Antibody Fv Substitutions at the Surface of a Nostoc Tetratricopeptide Repeat Protein

Target, a Nostoc tetratricopeptide repeat protein (possibly one domain of it): MLADIYNDRGLAHFALQDNQAAMLDFNLAIRLNANDYRAYFNRACACGRNGDNFGAVRDFSQVIRLNPSNAQAYVNRGVAQYRVSLNASLLLREEWK

Starting antibody Fv: VH: EVKLEESGGGLVQPGGSMKLSCAASGFTYDLYLIDWVRQSPEKGLEWVAEIIYFLGSSAIHYAESVKGRFTVSRDDSKSSVYLQMNSLRAEDTGIYYCSGGDTEYWGQGTLVTVSA VL: QVVLTQSPGIMSASPGEKVTITCSASSSVKYIYWFQQKPGTSPKLWIYSTLALQSGVPARFRGSGSGTSYSLTISRMEAEDAATYYCQQRGSLPKTFGGGTKLEIK

The predicted pose of the binder on its target:
Amino acid sequence: MLADIYNDRGLAHFALQDNQAAMLDFNLAIRLNANDYRAYFNRACACGRNGDNFGAVRDFSQVIRLNPSNAQAYVNRGVAQYRVSLNASLLLREEWK
Amino acid sequence: EVKLEESGGGLVQPGGSMKLSCAASGFTYDLYLIDWVRQSPEKGLEWVAEIIYFLGSSAIHYAESVKGRFTVSRDDSKSSVYLQMNSLRAEDTGIYYCSGGDTEYWGQGTLVTVSA
Amino acid sequence: QVVLTQSPGIMSASPGEKVTITCSASSSVKYIYWFQQKPGTSPKLWIYSTLALQSGVPARFRGSGSGTSYSLTISRMEAEDAATYYCQQRGSLPKTFGGGTKLEIK
């Protein structure tokens, strides 16, 4: 399917550290197949690379909605949620200092 | 489905107080983040405060312009977040929004007018 | 505090025209969010993590940029795209918005 091709090209861009091109391809894959949890998983990883941990939580949550038995998505969302909470604590410590 | 609704806005004199409510349905008790954002013609969109909640712990942060005057609180039994506004000034006038899910969801806004 | 400067403040575009709105940060940020707002309504999340299109956003929209320079592009203007667009940084406190870009249809 065309959506699978964009997913694969996006992963290649991601591996080459071209987060912008990767994200464009993951957006296209999701547009072509909104039920493809693979594309949401990959986009969540790209959000995390950008430092947007809540964006990662958003996209991993979509993976879980589409495939509730995907153990890796629960683990990765848990890590992203933890990072969001650490950033809040670190900001408090920064303000205090 | 997540739904947010603000209430409690109105007309108030300078130096007065007002409490805004953000009724937030469809959120879980896991990670969530609620922002208070206000909008005026003079300043556009302005972040006011956040509350972030995860696993029984919360953190609350304020914009410098409201620190010491505004207080955010949360009531789990009513699925609501509140903004207590004290010592109100004319520059606090605007439409107040609550947004949730890290800006994914927005209420309709409630107008606060601070005028003699 | 990170100041976001949007350019232009107001612009018009004809149907089918490419539109670019810029958001310049006073210091480096890791990512930008974009919002669309139409008169009488709340802002809507449009793009998150600089690049990720929110559900329901047409594929003609594209985010780009890094560091201090970010943009929102519409490949082909549609009448329904007329709105005010705001950028926001959320990575440091206080969270800050750009001044907005009002996009009008010709």
């Amino acid at each position: 399917m065309l959506a699978d091709i964009y997913n694969d090209r996006g992963l290649a861009h991601f591996a080459l550290q071209d987060n912008q091109a990767a994200m464009l391809d993951f957006n296209l894959a999701i547009r072509l197949n909104a039920n493809d949890y693979r594309a949401y998983f990959n986009r969540a990883c790209a959000c995390g690379r950008n430092g947007d941990n809540f964006g990662a939580v958003r996209d991993f949550s979509q993976v879980i909605r589409l495939n509730p038995s995907n153990a890796q998505a629960y683990v990765n969302r848990g890590v992203a949620q933890y990072r969001v909470s650490l950033n809040a604590s670190l900001l408090l410590r920064e303000e205090w200092k | 489905e997540v739904k947010l609704e603000e209430s409690g806005g109105g007309l108030v004199q300078p130096g007065g107080s007002m409490k805004l409510s953000c009724a937030a349905s469809g959120f879980t008790y896991d990670l969530y983040l609620i922002d208070w954002v206000r909008q005026s013609p003079e300043k556009g969109l302005e972040w006011v405060a956040e509350i972030i909640y995860f696993l029984g712990s919360s953190a609350i942060h304020y914009a410098e312009s409201v620190k010491g005057r505004f207080t955010v609180s949360r009531d789990d039994s009513k699925s609501s977040v509140y903004l207590q506004m004290n010592s109100l000034r004319a520059e606090d006038t605007g439409i107040y929004y609550c947004s949730g899910g890290d800006t994914e969801y927005w209420g309709q806004g409630t107008l606060v007018t601070v005028s003699a | 505090q990170v100041v976001l400067t949007q350019s232009p403040g107001i612009m018009s575009a004809s149907p089918g025209e490419k539109v670019t709105i810029t958001c310049s940060a006073s210091s480096s940020v890791k990512y930008i969010y974009w919002f669309q707002q139409k008169p009488g309504t709340s802002p809507k999340l449009w793009i998150y993590s600089t690049l990720a299109l929110q559900s329901g956003v047409p594929a003609r929209f594209r985010g780009s940029g890094s560091g201090t320079s970010y943009s929102l592009t519409i490949s082909r203007m549609e009448a329904e795209d007329a709105a005010t667009y705001y950028c926001q940084q959320r990575g440091s406190l206080p969270k800050t918005f750009g001044g907005g870009t009002k996009l009008e249809i010709k």

The site is mostly helical. The heavy chain faces target Phe54, Arg58 and the helix around Gln81, while the light chain reaches from Gln20 to the Gly51–Asp52 loop and on to Asp59. Numbering is sequential along each chain. Antibody residues are marked heavy or light, and unmarked residues belong to the target. All structures and binding effects here are inferred by computation, not observed.

Round 1. Heavy Y29D/S58E and light L51S alter the starting design. Neither heavy residue has a steady target contact, while light Leu51 in CDR-L2 rests against Gln20 and Met23 and hydrogen-bonds to Asn27 through the backbone. Predicted affinity is much lower. No reliable pose emerges, so the contacts offer no explanation.

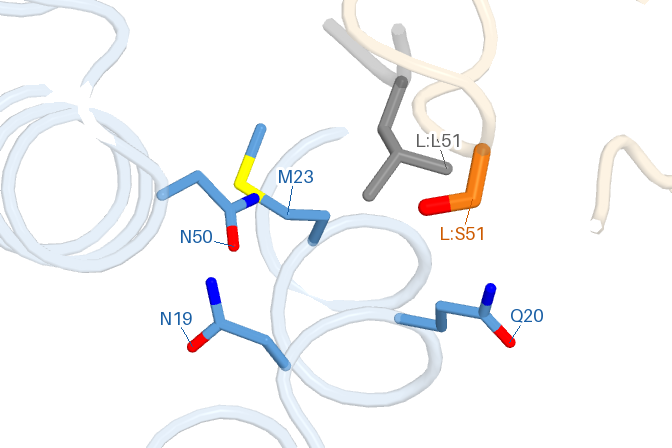
Light L51S near target Gln20 and Met23, with the old side chain gray, the new one orange and target residues blue. In every panel, a dashed line is a polar contact in that particular model; the text follows the consensus of the predictions, so the two can differ.

Round 2. Light K30R/Y48L/L93E replaces light Lys30, which grazes Asn50, light Leu93, which touches Leu91, and framework light Tyr48, which hydrogen-bonds to Arg43 and Asp59 and lies against Cys47, Gly55 and Arg58. Predicted binding is greatly reduced. The pose is uncertain, but leucine cannot supply the tyrosine's hydroxyl bonds, a plausible cost.

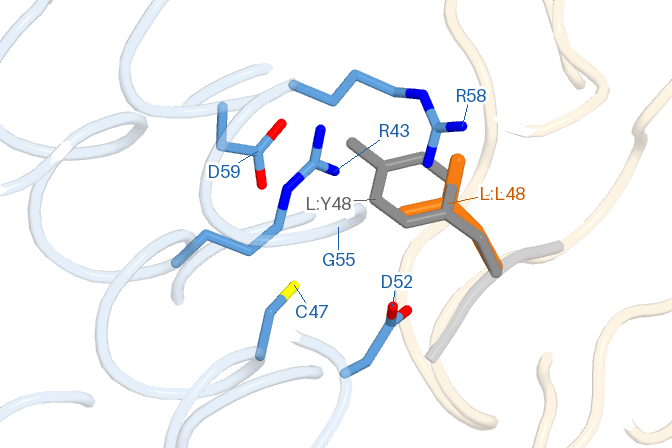
Light Y48L, overlaid on the earlier pose, among target Arg43, Arg58 and Asp59.

Round 3. Light Y33W/Y48H/S49I changes light Tyr48 along with light Tyr33 in CDR-L1, which hydrogen-bonds to Asp52, and light Ser49 in CDR-L2, which bonds to Asn50 and Asp52. The variant is a far poorer predicted binder and cannot be placed with confidence. Removing three hydroxyls from this polar patch may be responsible.

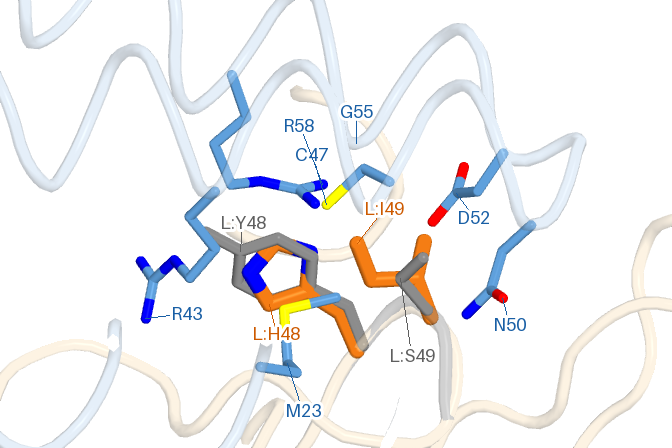
Light Y48H/S49I, overlaid on the earlier pose, near target Arg43, Asn50 and Asp52.

Round 4. Heavy L33I/F54P comes with light Y31F. Heavy Leu33 in CDR-H1 touches target Phe54, heavy Phe54 in CDR-H2 covers Gln81, Tyr82 and Ser85, and light Tyr31 lies on Gly51 and Asp52. The set is predicted to destabilize the complex severely. Heavy Ile33 and light Phe31 keep their partners, but heavy Pro54 only brushes Gln81 and Ser85, making the lost aromatic surface the likeliest cause.

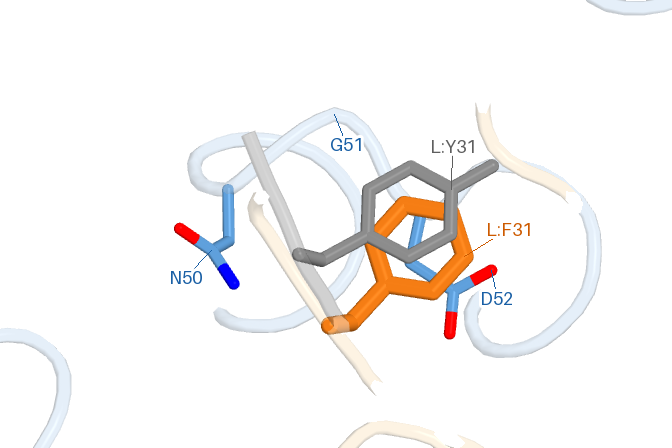
Light Y31F beside target Asn50, Gly51 and Asp52.

Round 5. Heavy Y29D joins light K30N/L93Y. Heavy Tyr29 in CDR-H1 lacks a steady partner, light Lys30 skims Asn50, and light Leu93 in CDR-L3 meets Leu91. Predicted affinity is higher, and all three enter the running best. Light Asn30 makes a backbone hydrogen bond to Asn50, light Tyr93 retains Leu91, and heavy Asp29 approaches Arg77, a complementary charge. Heavy Tyr32 takes over Gln81 and Val84 from heavy Leu31 and adds Val57. Any of these could contribute.

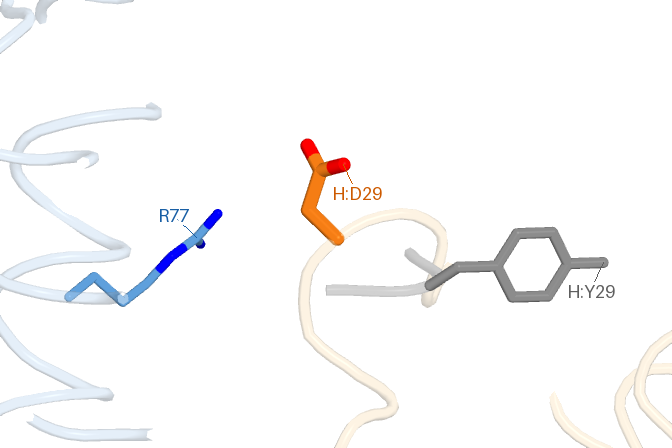
Heavy Y29D near target Arg77, with the old binder laid onto the new pose.

Round 6. Heavy L33F and light Y31Q/L51F replace residues that contact, respectively, target Phe54, the Gly51–Asp52 loop, and Gln20, Met23 and Asn27. Predicted binding is sharply reduced against the running best. No dependable pose results; crowding by the two new rings is one possibility.

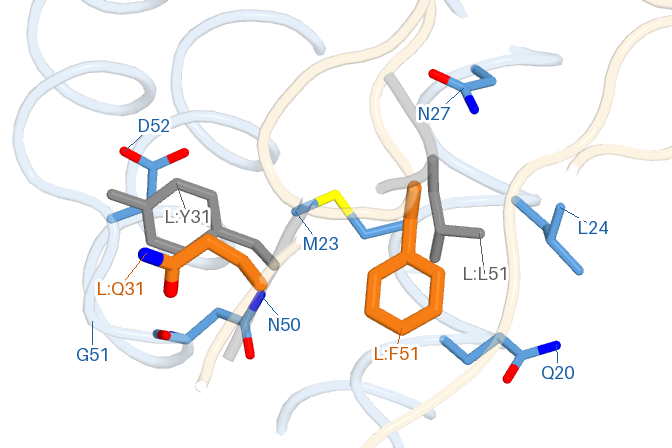
Light Y31Q/L51F near target Gln20, Met23, Gly51 and Asp52.

Round 7. Light S49F/A52H/L53K remodels CDR-L2, where light Ser49 hydrogen-bonds to Asp52, light Ala52 sits against Arg43, and light Leu53 grazes Asn27 and Arg43. Predicted affinity is far lower. The antibody adopts a different pose, with light Phe49 on Leu86, Ser89 and Leu90 and the other two new residues unengaged. The original site probably lacks room for this bulkier loop.

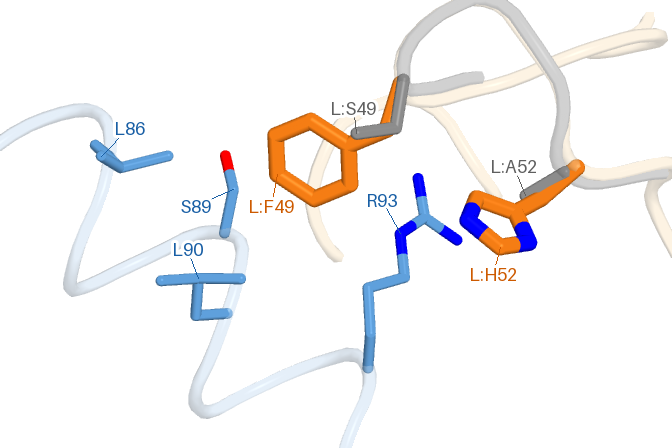
Light S49F/A52H with target Leu86, Ser89 and Leu90, the old binder laid onto the new pose.

Round 8. Light Y31L/R90H/Y93I replaces light Tyr31 on Gly51 and Asp52, light Arg90 in CDR-L3 on target Phe54, and light Tyr93 on Leu91. This is a much poorer predicted binder. Light Leu31 touches Asn50 and Asp52, light His90 loses contact, and light Ile93 hardly reaches Leu91. Heavy Tyr32 also disengages in favor of heavy Leu31. The shorter side chains appear to cover the site less well.

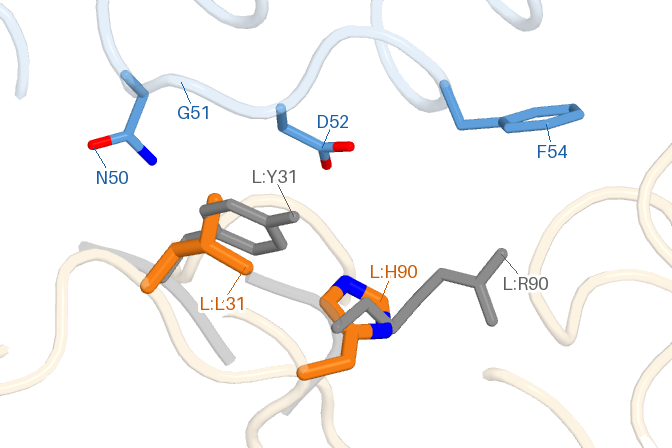
Light Y31L/R90H near target Asn50, Asp52 and Phe54.

Round 9. Heavy Y32P/F54Y/D102G alters heavy Tyr32 on Val57, Gln81 and Val84, heavy Phe54 on Gln81, Tyr82 and Ser85, and heavy Asp102 in CDR-H3 on target Phe54 and Val57. Predicted binding is greatly reduced. Heavy Pro32 reaches only target Phe54, heavy Tyr54 keeps only Ser85, and heavy Gly102 offers just a backbone bond to Arg58. Thinner packing across the helices probably explains the decline.

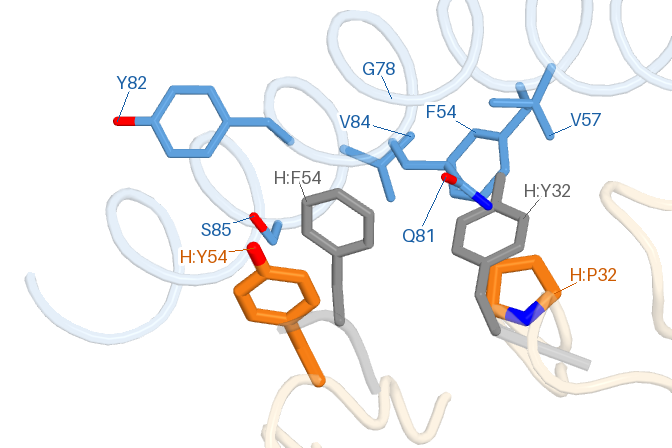
Heavy Y32P/F54Y near target Phe54, Val57, Gln81 and Ser85.

Round 10. Light Y33D/L51Q/R90W replaces light Tyr33, bonded to Asp52 and the Gly55 backbone, light Leu51 beside Gln20 and Met23, and light Arg90 on target Phe54. The combination is predicted to destabilize the complex strongly. Its pose is unresolved, though a carboxylate facing Asp52 would be expected to repel it.

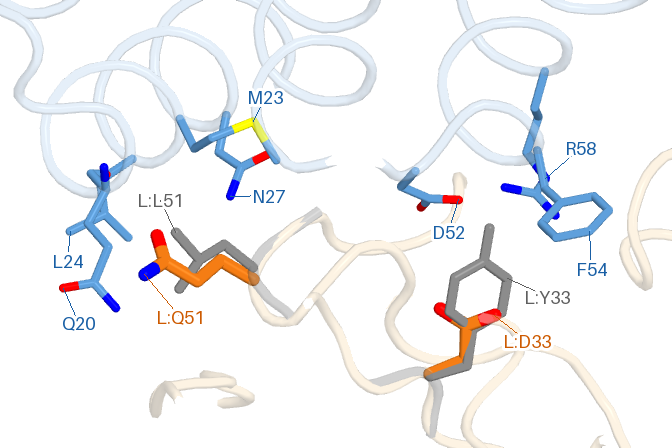
Light Y33D/L51Q, overlaid on the earlier pose, near target Met23, Asn27 and Asp52.

Round 11. Heavy S58E/D102E accompanies light L51S. Heavy Ser58 in CDR-H2 has no steady partner, heavy Asp102 touches target Phe54 and Val57, and light Leu51 lies by Gln20, Met23 and Asn27. Predicted binding is improved, and this becomes the running best. The longer heavy Glu102 also reaches Arg58, and light Ser51 trades nonpolar packing for an extra hydrogen bond to Asn27; either may help. Heavy Glu58 stays unengaged. All three substitutions of round 1 are now present, so their effect evidently depends on context.

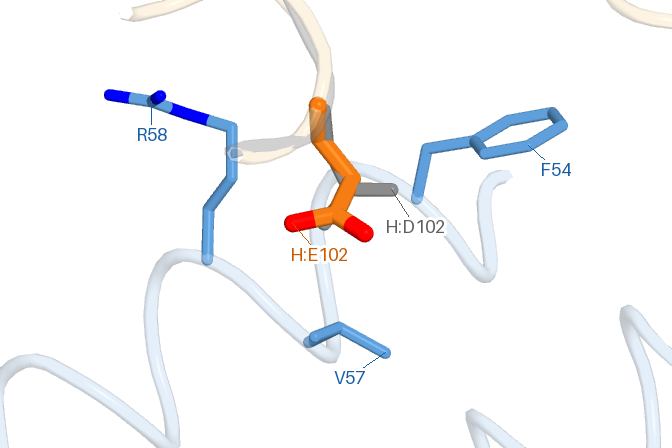
Heavy D102E beside target Phe54, Val57 and Arg58.

Round 12. Heavy I52V/S57R/T103G changes heavy Ile52 in CDR-H2, which touches Ser85, and two residues without steady contacts, in CDR-H2 and CDR-H3. The result is a better predicted binder, and all three are carried forward. Heavy Val52 meets both Val84 and Ser85, heavy Arg57 skims Tyr82, Ser85 and Leu86, and heavy Gly103 remains free. Elsewhere, heavy Glu104 gains a salt bridge to Arg65 and light Lys95 reaches target Phe54, although light Tyr93 leaves Leu91. The benefit may be partly indirect.

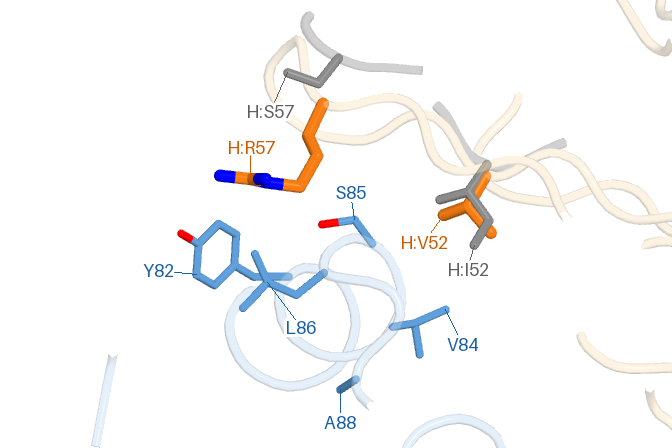
Heavy I52V/S57R near target Tyr82, Val84, Ser85 and Leu86.

Round 13. Light N30Q/Y33F/Q54I alters three hydrogen-bonding residues: light Asn30 at Asn50, light Tyr33 at Asp52 and Gly55, and light Gln54 in CDR-L2 at Arg58. Predicted affinity is much lower. Light Gln30 keeps one backbone bond, light Phe33 scarcely meets the target, and light Ile54 merely rests against Arg58, which also loses its backbone bond with heavy Gly101. Nonpolar contact seems a poor replacement for these bonds.

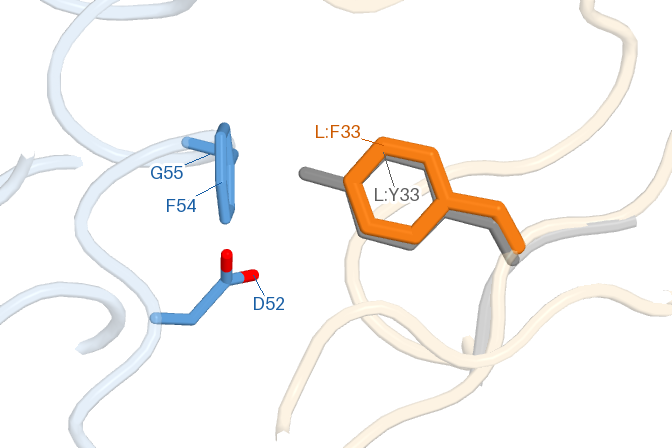
Light Y33F near target Asp52, Phe54 and Gly55.

Round 14. Heavy E104W and light N30Y/Q54K replace heavy Glu104 in CDR-H3, salt-bridged to Arg58 and Arg65, light Asn30 at Asn50, and light Gln54 at Arg58. Predicted binding is severely reduced. The pose shifts, heavy Trp104 lands on Asp52, and both new light residues lose contact. Removing an acid and adding a base probably makes the surface inhospitable to Arg58.

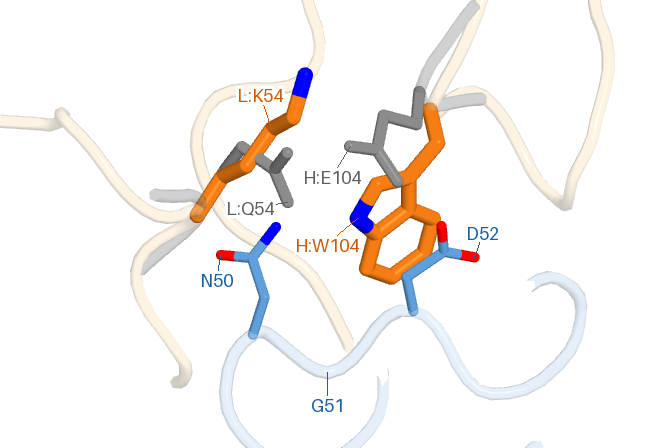
Heavy E104W and light Q54K with target Asn50, Gly51 and Asp52, the old binder laid onto the new pose.

Round 15. Heavy E102D and light Y48S/S51T change heavy Glu102 on target Phe54, Val57 and Arg58, light Tyr48 bonded to Arg43 and Asp59, and light Ser51 bonded to Asn27. The variant is a far poorer predicted binder. Light Thr51 preserves the Asn27 bonds, but heavy Asp102 retains only target Phe54, light Ser48 bonds to Arg58 instead, and heavy Glu104 loses both salt bridges. Since earlier running bests carried heavy Asp102, the missing tyrosine is the stronger suspect.

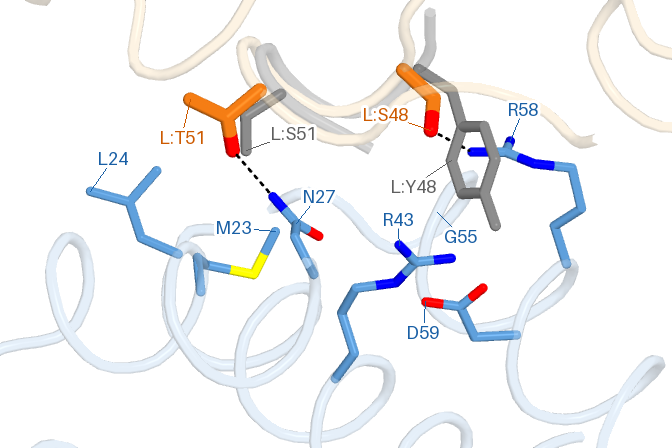
Light Y48S/S51T near target Asn27, Arg43, Arg58 and Asp59.

Round 16. Heavy L33P comes with light Y31R/K95D. Heavy Leu33 and light Lys95 in CDR-L3 both touch target Phe54, while light Tyr31 covers Asp52. Predicted affinity is far lower, and no trustworthy pose is found. Proline may distort the heavy chain, and aspartate lacks lysine's long aliphatic stem for packing on a ring.

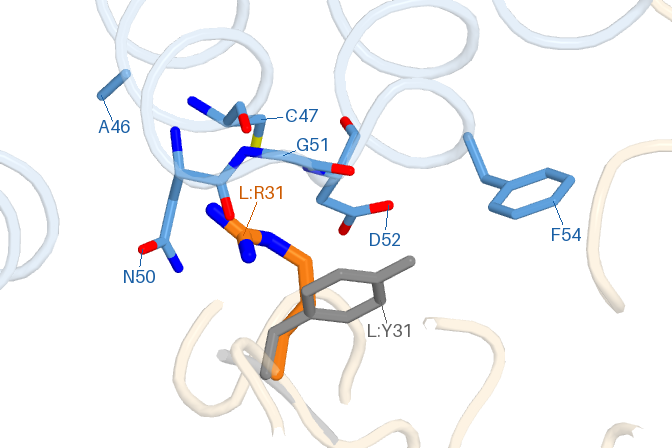
Light Y31R, overlaid on the earlier pose, near target Asn50, Gly51 and Asp52.

Round 17. Heavy Y32E/G101W/E102L replaces heavy Tyr32 on Val57, Gln81 and Val84, heavy Gly101 with its backbone bond to Arg58, and heavy Glu102 beside it. Predicted binding is reduced, though less drastically than in round 16. Heavy Glu32 and heavy Trp101 find no steady partners. Heavy Leu102 keeps target Phe54 and Arg58, and heavy Leu31 steps in at Gln81 and Val84, perhaps cushioning the loss.

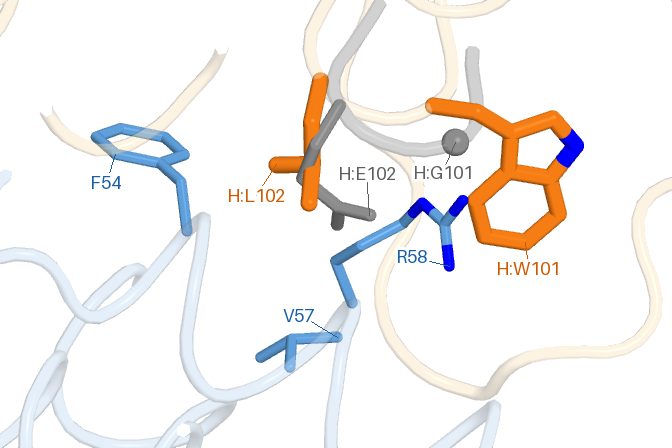
Heavy G101W/E102L near target Phe54, Val57 and Arg58.

Round 18. Heavy V52Y/A59Y joins light N30P. In CDR-H2, heavy Val52 touches Val84 and Ser85 and heavy Ala59 grazes Ser85, while light Asn30 bonds to Asn50. These substitutions are predicted to destabilize the complex greatly. Yet heavy Tyr52 adds a bond to the Gln81 backbone, and heavy Tyr59 spreads over Ser85, Ala88 and Ser89. Light Pro30 keeps only one Asn50 bond and heavy Tyr32 leaves Val84, but the contacts do not explain so large a decline.

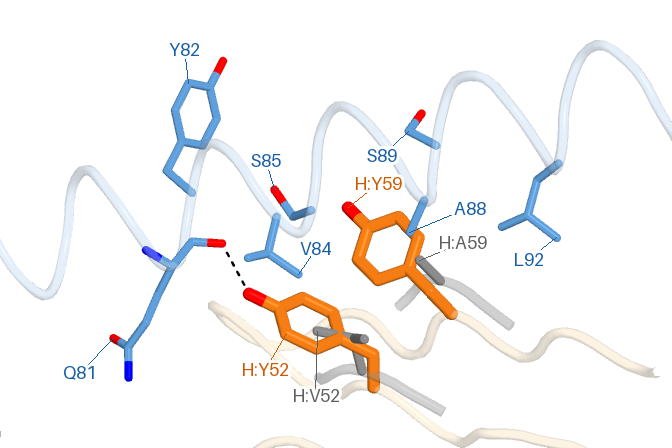
Heavy V52Y/A59Y near target Gln81, Val84, Ser85 and Ala88.

The overall best comes from round 12 and is a far better predicted binder than the start, with a confidently modelled interface. It carries heavy Y29D/I52V/S57R/S58E/D102E/T103G and light K30N/L51S/L93Y.

Final antibody Fv: VH: EVKLEESGGGLVQPGGSMKLSCAASGFTDDLYLIDWVRQSPEKGLEWVAEIVYFLGREAIHYAESVKGRFTVSRDDSKSSVYLQMNSLRAEDTGIYYCSGGEGEYWGQGTLVTVSA VL: QVVLTQSPGIMSASPGEKVTITCSASSSVNYIYWFQQKPGTSPKLWIYSTSALQSGVPARFRGSGSGTSYSLTISRMEAEDAATYYCQQRGSYPKTFGGGTKLEIK

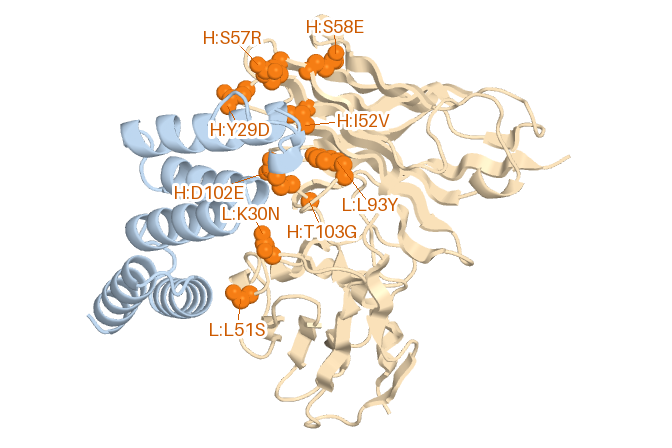
The final complex, with the target pale blue, the antibody pale orange and the changed side chains as orange spheres.

Because substitutions came in groups, the preferences at individual positions remain inferences. The predictions favor acidic partners for the target's arginines: heavy Glu104 for Arg58 and Arg65, and heavy Asp29, which forms a salt bridge to Arg77 in the final model. Heavy Gly101, heavy Glu102 and light Gln54 further surround Arg58. On the light side, they favor tyrosine hydroxyls, with light Tyr33 at Asp52 and light Tyr48 at Arg43 and Asp59, and small polar residues, with light Asn30 at Asn50, light Ser49 at Asp52 and light Ser51 at Asn27. Target Phe54 is best served by heavy Leu33 and the long side chains of light Arg90 and light Lys95, and the helix from Gln81 to Ser85 by aromatic heavy Tyr32 and heavy Phe54 beside a compact heavy Val52.

The predictions disfavor removing those tyrosine hydroxyls, adding bulk to CDR-L2, placing prolines at contact positions, and setting an acid against Asp52 or a base against Arg58. Extra contact alone does not ensure higher predicted affinity.